A phenylalanine sits in a surface loop of our target, a putative 2Fe-2S ferredoxin from Sphingomonadales, at a site it shares with methionines and acidic residues. Facing it is a 125-residue nanobody.

Target sequence: MPKVTYRPVNGDAITVDAFPDMTLMEIALCNDIPGIVGLCGGICSCATCHVYIDDAWVARLPQPTGEERDMVDGLDNARPTSRLGCQVTVTDALDGLVVEVAEEA

Starting nanobody: QVQLQESGGGLVQAGGSLRLSCAASGGTFRIYATGWFRQAPGKEREFVAASNRIVGRTYYADSVRGRFTISRDNAKNTVYLEMNSLKPEDTAVYYCAAFARDYSTGRYRYGELFWGQGTQVTVSS

Co-folded model of the target and the binder:
Amino acid sequence: MPKVTYRPVNGDAITVDAFPDMTLMEIALCNDIPGIVGLCGGICSCATCHVYIDDAWVARLPQPTGEERDMVDGLDNARPTSRLGCQVTVTDALDGLVVEVAEEA
Amino acid sequence: QVQLQESGGGLVQAGGSLRLSCAASGGTFRIYATGWFRQAPGKEREFVAASNRIVGRTYYADSVRGRFTISRDNAKNTVYLEMNSLKPEDTAVYYCAAFARDYSTGRYRYGELFWGQGTQVTVSS
Repeated sequence: MPKVTYRPVNGDAITVDAFPDMTLMEIALCNDIPGIVGLCGGICSCATCHVYIDDAWVARLPQPTGEERDMVDGLDNARPTSRLGCQVTVTDALDGLVVEVAEEA
Repeated sequence: QVQLQESGGGLVQAGGSLRLSCAASGGTFRIYATGWFRQAPGKEREFVAASNRIVGRTYYADSVRGRFTISRDNAKNTVYLEMNSLKPEDTAVYYCAAFARDYSTGRYRYGELFWGQGTQVTVSS
């Protein structure tokens, strides 16, 4: 069972278990992670699941789609490591993934 | 505290079927997702299937896809695993696990993963 670590804007890092093939957003909602809301339900039409992927992990993730890139590029707080949590599926290959929860823009 | 109880395990011939149940009880709680795992002797516990109530998705391990079906009855706080076309390699103790918020203790800030006690499934050749 993969583990994911979320670093919220304020507070200590939170490491949680994930069922395989859940997205970062789904895992966060199932564990009440602060700062992840998921208003659009994961259809990539809002940024309430915005996270920053830890530098050690960025190269191991699939590239974002053009739709995700467009949404992220519109955010004032975007970084090169920005992803929408609803677009990142956590597999066993990503066991130990670390993300920082972005402040809502 | 939330408690999970599995039932429906037993002995079955290869090619047969069983339905497992996972009933949640114990105070005031909210279930976010429920999954099934299994552990054969000498092996690590492995994922079988899950149902995510928040987003309405179901998930299956490749080894059971097309043979097993997960479903739920929200009125009974119960999740089912319908197992068809059973094979000897499906022999294991089956555990349910749930991400839930337990409001009755007041000490949990976040959702937490809870585990059942397990039910034995034995598939004979």

The interfaces here are computer models, and every effect on binding is predicted from them rather than measured.

That phenylalanine is target F19. At the start, it touches binder framework residues F37 and F47, along with residues from two of the nanobody's three binding loops, CDR2 and CDR3. CDR2 also meets target E26, while CDR1 and CDR3 meet target D32. All mutations are in the binder, and each mutant is compared with the parent, the best design so far.

## I54L and G111L

How does predicted affinity change with I54L and G111L?

Prediction: It falls sharply, and the parent stays.

In the parent, binder I54 rests against target helix residues L29 and C30, while binder G111 uses its backbone to hydrogen-bond with target N31 and D32. Leucine may crowd that close approach, but the mutant cannot be placed reliably, and either mutation could be responsible.

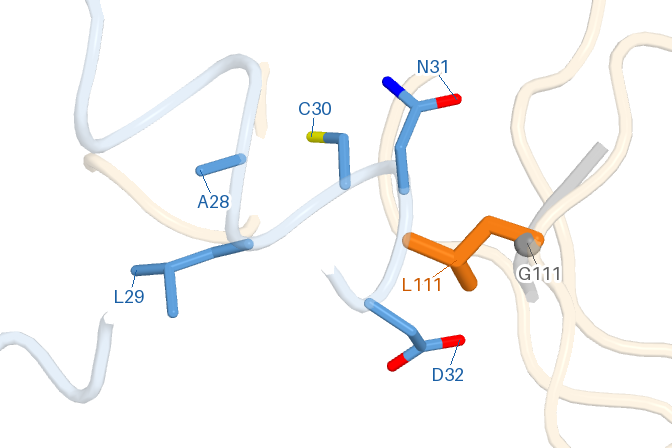
G111L overlaid on the parent's pose near target C30, N31 and D32, with the old residue gray, the new orange and the target blue. Dashes in these pictures mark polar contacts in a single prediction; only those that persist from model to model count as bonds in the text.

## Y59K and G111M

Is the Y59K, G111M mutant predicted to improve on the parent?

Prediction: No, it is a large step backward.

Binder Y59 in CDR2 contacts target D21 and M22 and hydrogen-bonds to target E26. Lysine suits those acids in charge but lacks the ring, and methionine adds bulk at binder position 111. No dependable complex emerges to separate these effects.

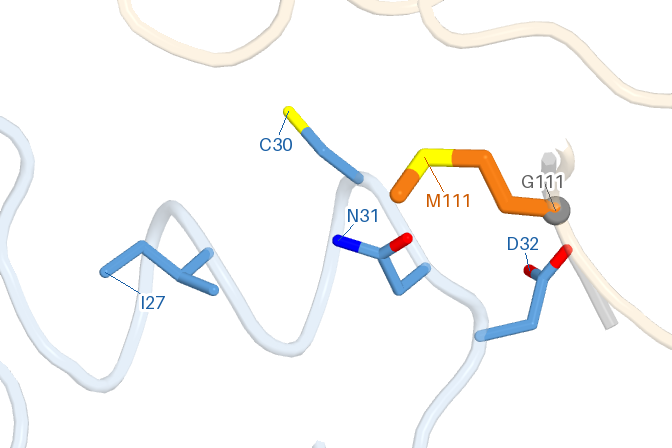
G111M overlaid on the parent's pose near target C30, N31 and D32.

## T34P and N52E

Are T34P and N52E likely to strengthen binding?

Prediction: No, they probably weaken it greatly.

Binder T34 only grazes target F19, and binder N52 lies against target M22. The mutant's placement is uncertain. Proline could distort CDR1, or the new glutamate could be repelled by target E26.

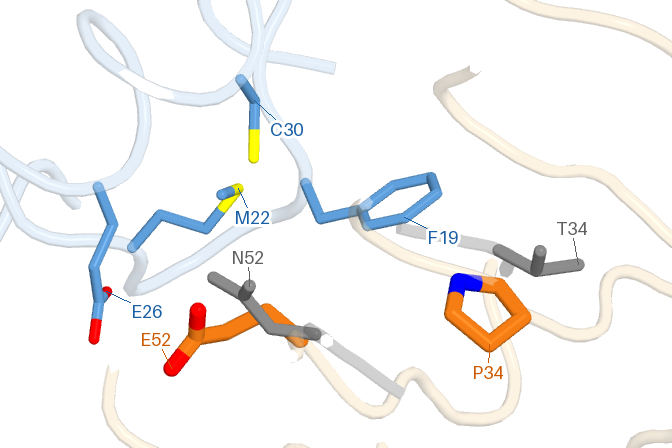
N52E and T34P with target F19, M22, E26 and C30.

## Y32K and R53W

What should we expect of Y32K with R53W?

Prediction: Binding is likely improved, and this mutant becomes the parent.

Binder K32 keeps the tyrosine's contact with target C30 and replaces its hydrogen bond to target D32 with a salt bridge. Binder position 53 has no stable contact before or after, so charge pairing is the plausible explanation, though it is not tested alone. Elsewhere, binder A33 gains target F19 and binder Y108 bonds to target D32, while binder F99 leaves target C30 and N31.

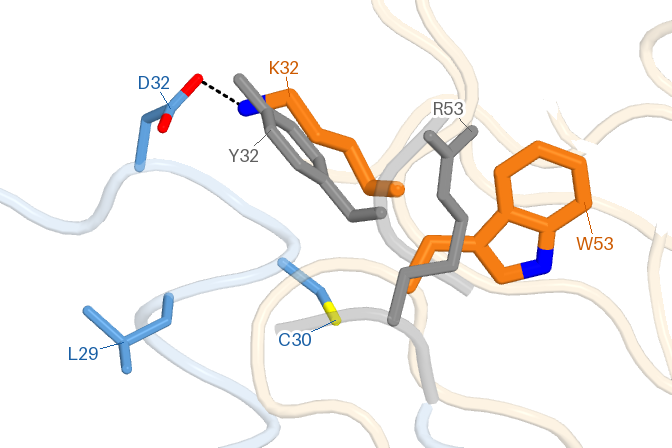
Y32K and R53W with target L29, C30 and D32.

## G35Q

Does G35Q give the target a stronger partner?

Prediction: No, a much weaker one is expected.

Binder G35 just brushes target F19, and with glutamine there, no reliable binding arrangement is found. The glycine probably leaves room for the target's ring, so a position can matter while making little contact.

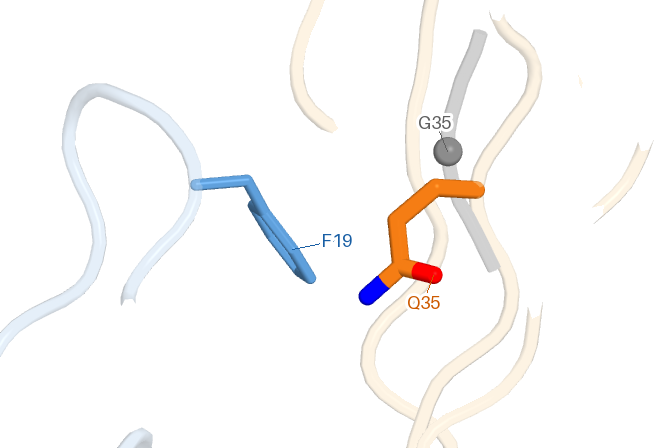
G35Q beside target F19.

## A33F and A50I

What happens to predicted affinity with A33F and A50I?

Prediction: It drops steeply.

Both binder alanines touch target F19 in the parent, whereas the mutant has no trustworthy pose. Larger hydrophobic side chains help only where there is space, and one or both of these probably overfill the pocket.

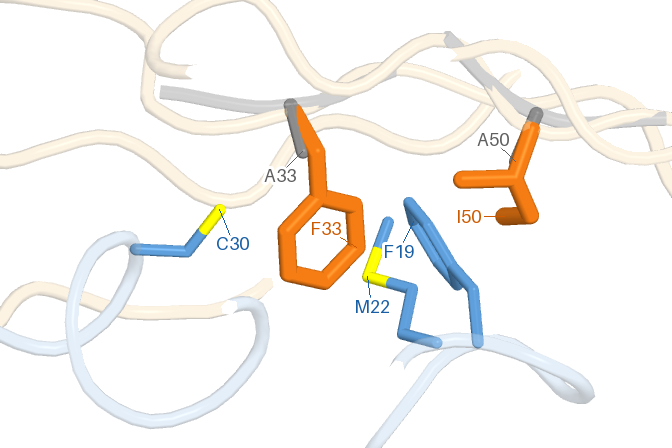
A33F and A50I overlaid on the parent's pose near target F19, M22 and C30.

## F99A

Is F99A predicted to be an improvement on the parent?

Prediction: Yes, an improvement, and we carry it forward.

Binder F99 presses against target D17 and F19, while alanine hardly reaches F19. Yet binder F47 now meets target F19, binder L113 meets target D17, and binder G111 trades its bond to target N31 for a backbone pairing with the target strand at D17. Binder Y110 loses target P34. Removing the ring apparently lets the partners settle into a better fit.

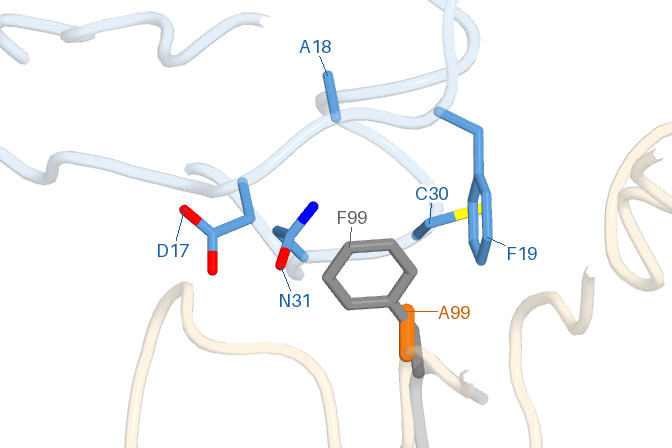
F99A with target D17, A18, F19, C30 and N31.

## T34D and I54G

Is T34D with I54G likely to tighten binding?

Prediction: No, it probably loosens it a great deal.

Binder position 34 still grazes target F19, but glycine gives up I54's light touch on target L29 and C30, and binder F47 loses target F19. The cost could come from a charge near the hydrophobic pocket, a more flexible CDR2, or both.

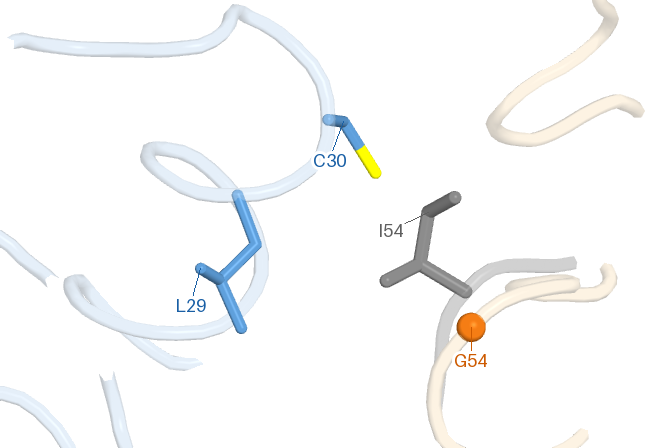
I54G beside target L29 and C30.

## T34M and G56D

How is T34M with G56D expected to compare with the parent?

Prediction: It likely binds better, and it becomes the new parent.

Binder M34 skims target F19 as threonine does, and binder position 56 holds no lasting target contact in either form. The contacts do not explain this gain, and neither mutation can be credited alone.

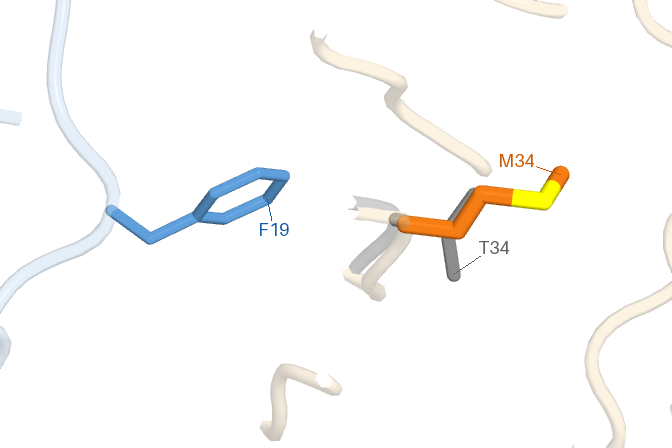
T34M beside target F19.

## G111S

Does G111S make the nanobody a stronger partner?

Prediction: No, an about equivalent one in the model, so we keep glycine.

Serine preserves the backbone bond to target D17, adds one to target T15 and touches target V16. A small side chain seems to fit here, but extra contacts need not raise predicted affinity.

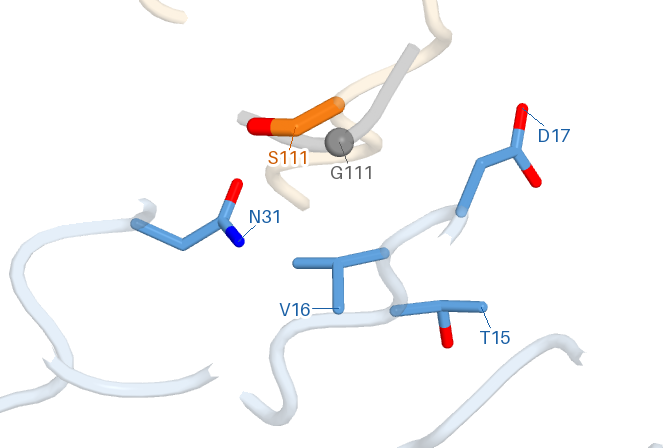
G111S with target T15, V16, D17 and N31.

## A50L and E112Q

Which way does predicted affinity move with A50L and E112Q?

Prediction: It falls a long way.

In the parent, binder A50 sits against target F19, while binder E112 scarcely reaches target D17. The mutant cannot be positioned with confidence. Crowding at position 50 would also fit the A50I result, although neither enlargement is tested alone.

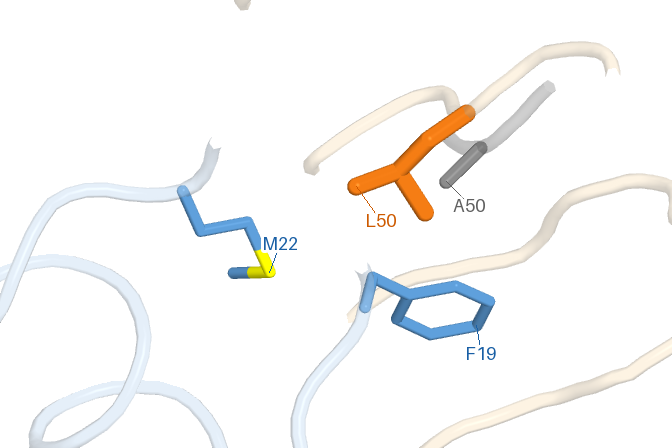
A50L beside target F19 and M22.

## L113H

Is the L113H mutant predicted to outdo the parent?

Prediction: No, it is a step backward.

Histidine keeps leucine's contacts with target M1, D17 and F19 and adds a hydrogen bond to the D17 backbone. Binder Y108 also picks up target D32. Even so, nonpolar leucine probably suits the neighbouring methionine and phenylalanine better, since burying a polar ring means stripping away its water.

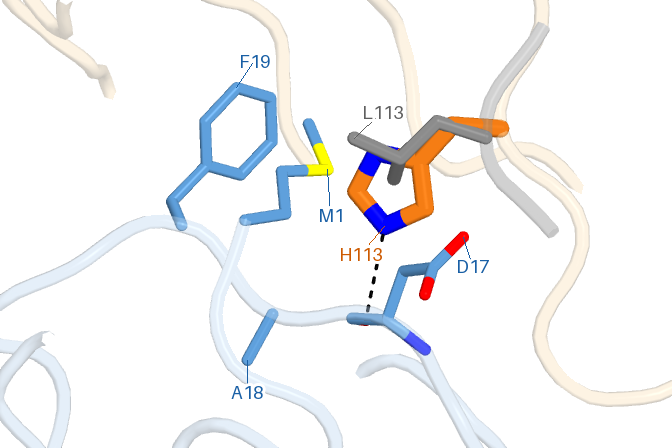
L113H with target M1, D17, A18 and F19.

## Y110F and E112G

Are Y110F and E112G likely to make binding stronger?

Prediction: No, they are probably neutral, and the parent stays.

Either ring at binder position 110 lies against target I14, and binder position 112 remains marginal to target D17. The tyrosine hydroxyl and glutamate side chain appear dispensable, unless their effects cancel.

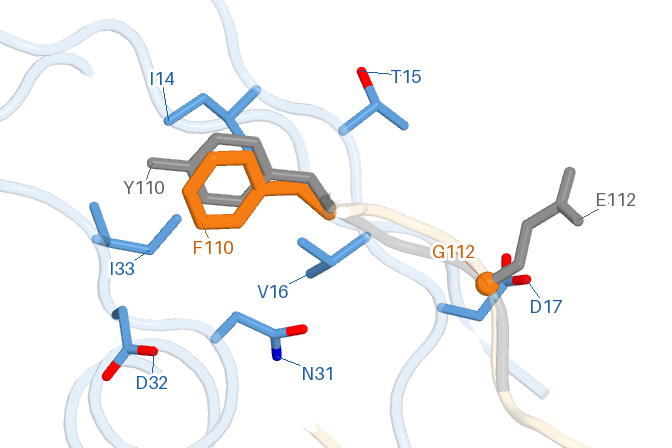
Y110F and E112G with target I14, T15, V16 and D17.

## R57L and G111L

What binding outcome is expected from R57L with G111L?

Prediction: Binding is likely to be severely impaired.

Binder R57 forms a salt bridge with target E26, which leucine cannot make. Leucine at binder position 111 may also obstruct the backbone pairing with target D17. With no convincing pose for the mutant, both explanations remain open.

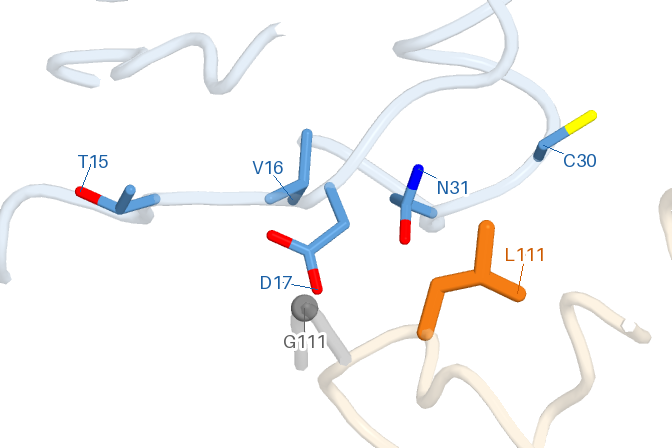
G111L overlaid on the parent's pose near target T15, V16, D17 and N31.

## A97G and G111L

Do A97G and G111L offer the target a stronger partner?

Prediction: No, the modelled partner is far weaker.

A97G removes a methyl group that touches target F19, and G111L again puts bulk beside the target strand. This complex is also too uncertain to read. Every mutant carrying G111L fares badly, which casts suspicion on it, but each has a second mutation.

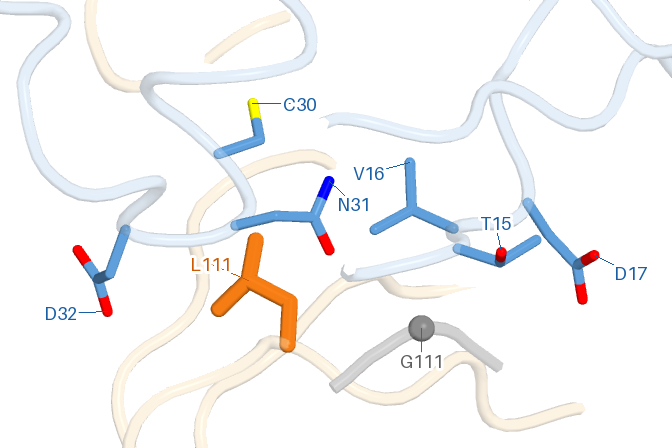
G111L overlaid on the parent's pose near target V16, D17, N31 and D32.

## V55I and G111T

How does predicted affinity respond to V55I and G111T?

Prediction: It falls heavily.

Binder I55 touches target E26 just as valine does. Binder T111, however, loses the pairing with target D17, instead bonding to the backbone of target C30 and touching target N31. Binder F47 and L113 both lose target F19. Branched threonine may shift the interface where serine does not, though V55I could contribute.

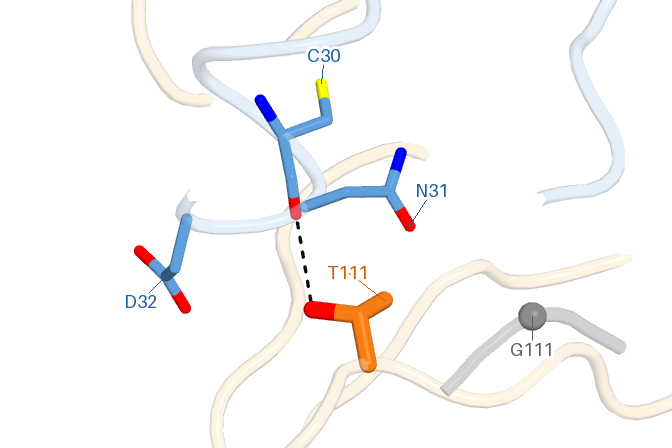
G111T near target C30, N31 and D32, with the parent overlaid on the mutant's pose.

## What this target wants

The best design overall carries Y32K, T34M, R53W, G56D and F99A. It is predicted to bind far better than the start, and its interface is modelled with confidence.

Final nanobody: QVQLQESGGGLVQAGGSLRLSCAASGGTFRIKAMGWFRQAPGKEREFVAASNWIVDRTYYADSVRGRFTISRDNAKNTVYLEMNSLKPEDTAVYYCAAAARDYSTGRYRYGELFWGQGTQVTVSS

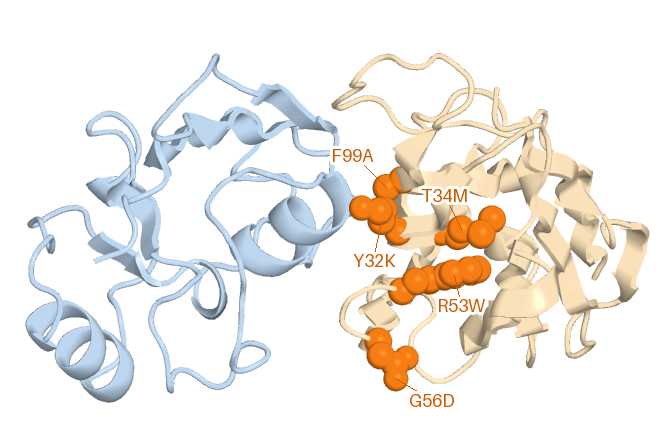
The final complex, with the target pale blue, the binder pale orange and side chains that differ from the start as orange spheres.

The predictions favor a roomy, nonpolar pocket for target F19. Binder F37, F47 and L113 supply the large hydrophobic walls, while A33, G35, A50, A97 and A99 stay small. At the edges, binder W115 covers target M1, and an aromatic ring at binder position 110 meets target I14.

Around that pocket, they favor complementary partners for the acids: binder K32 and R101 for target D32, and binder R57 and Y59 for target E26. Glycine or serine at binder position 111 allows backbone pairing with target D17. Binder M34, W53 and D56 belong to favored pairs of mutations, but their individual roles are unresolved.

The predictions argue most directly against glutamine at binder position 35, phenylalanine at 99 and histidine at 113. Paired mutations also suggest avoiding bulk at 33 and 50, and large or branched side chains at 111.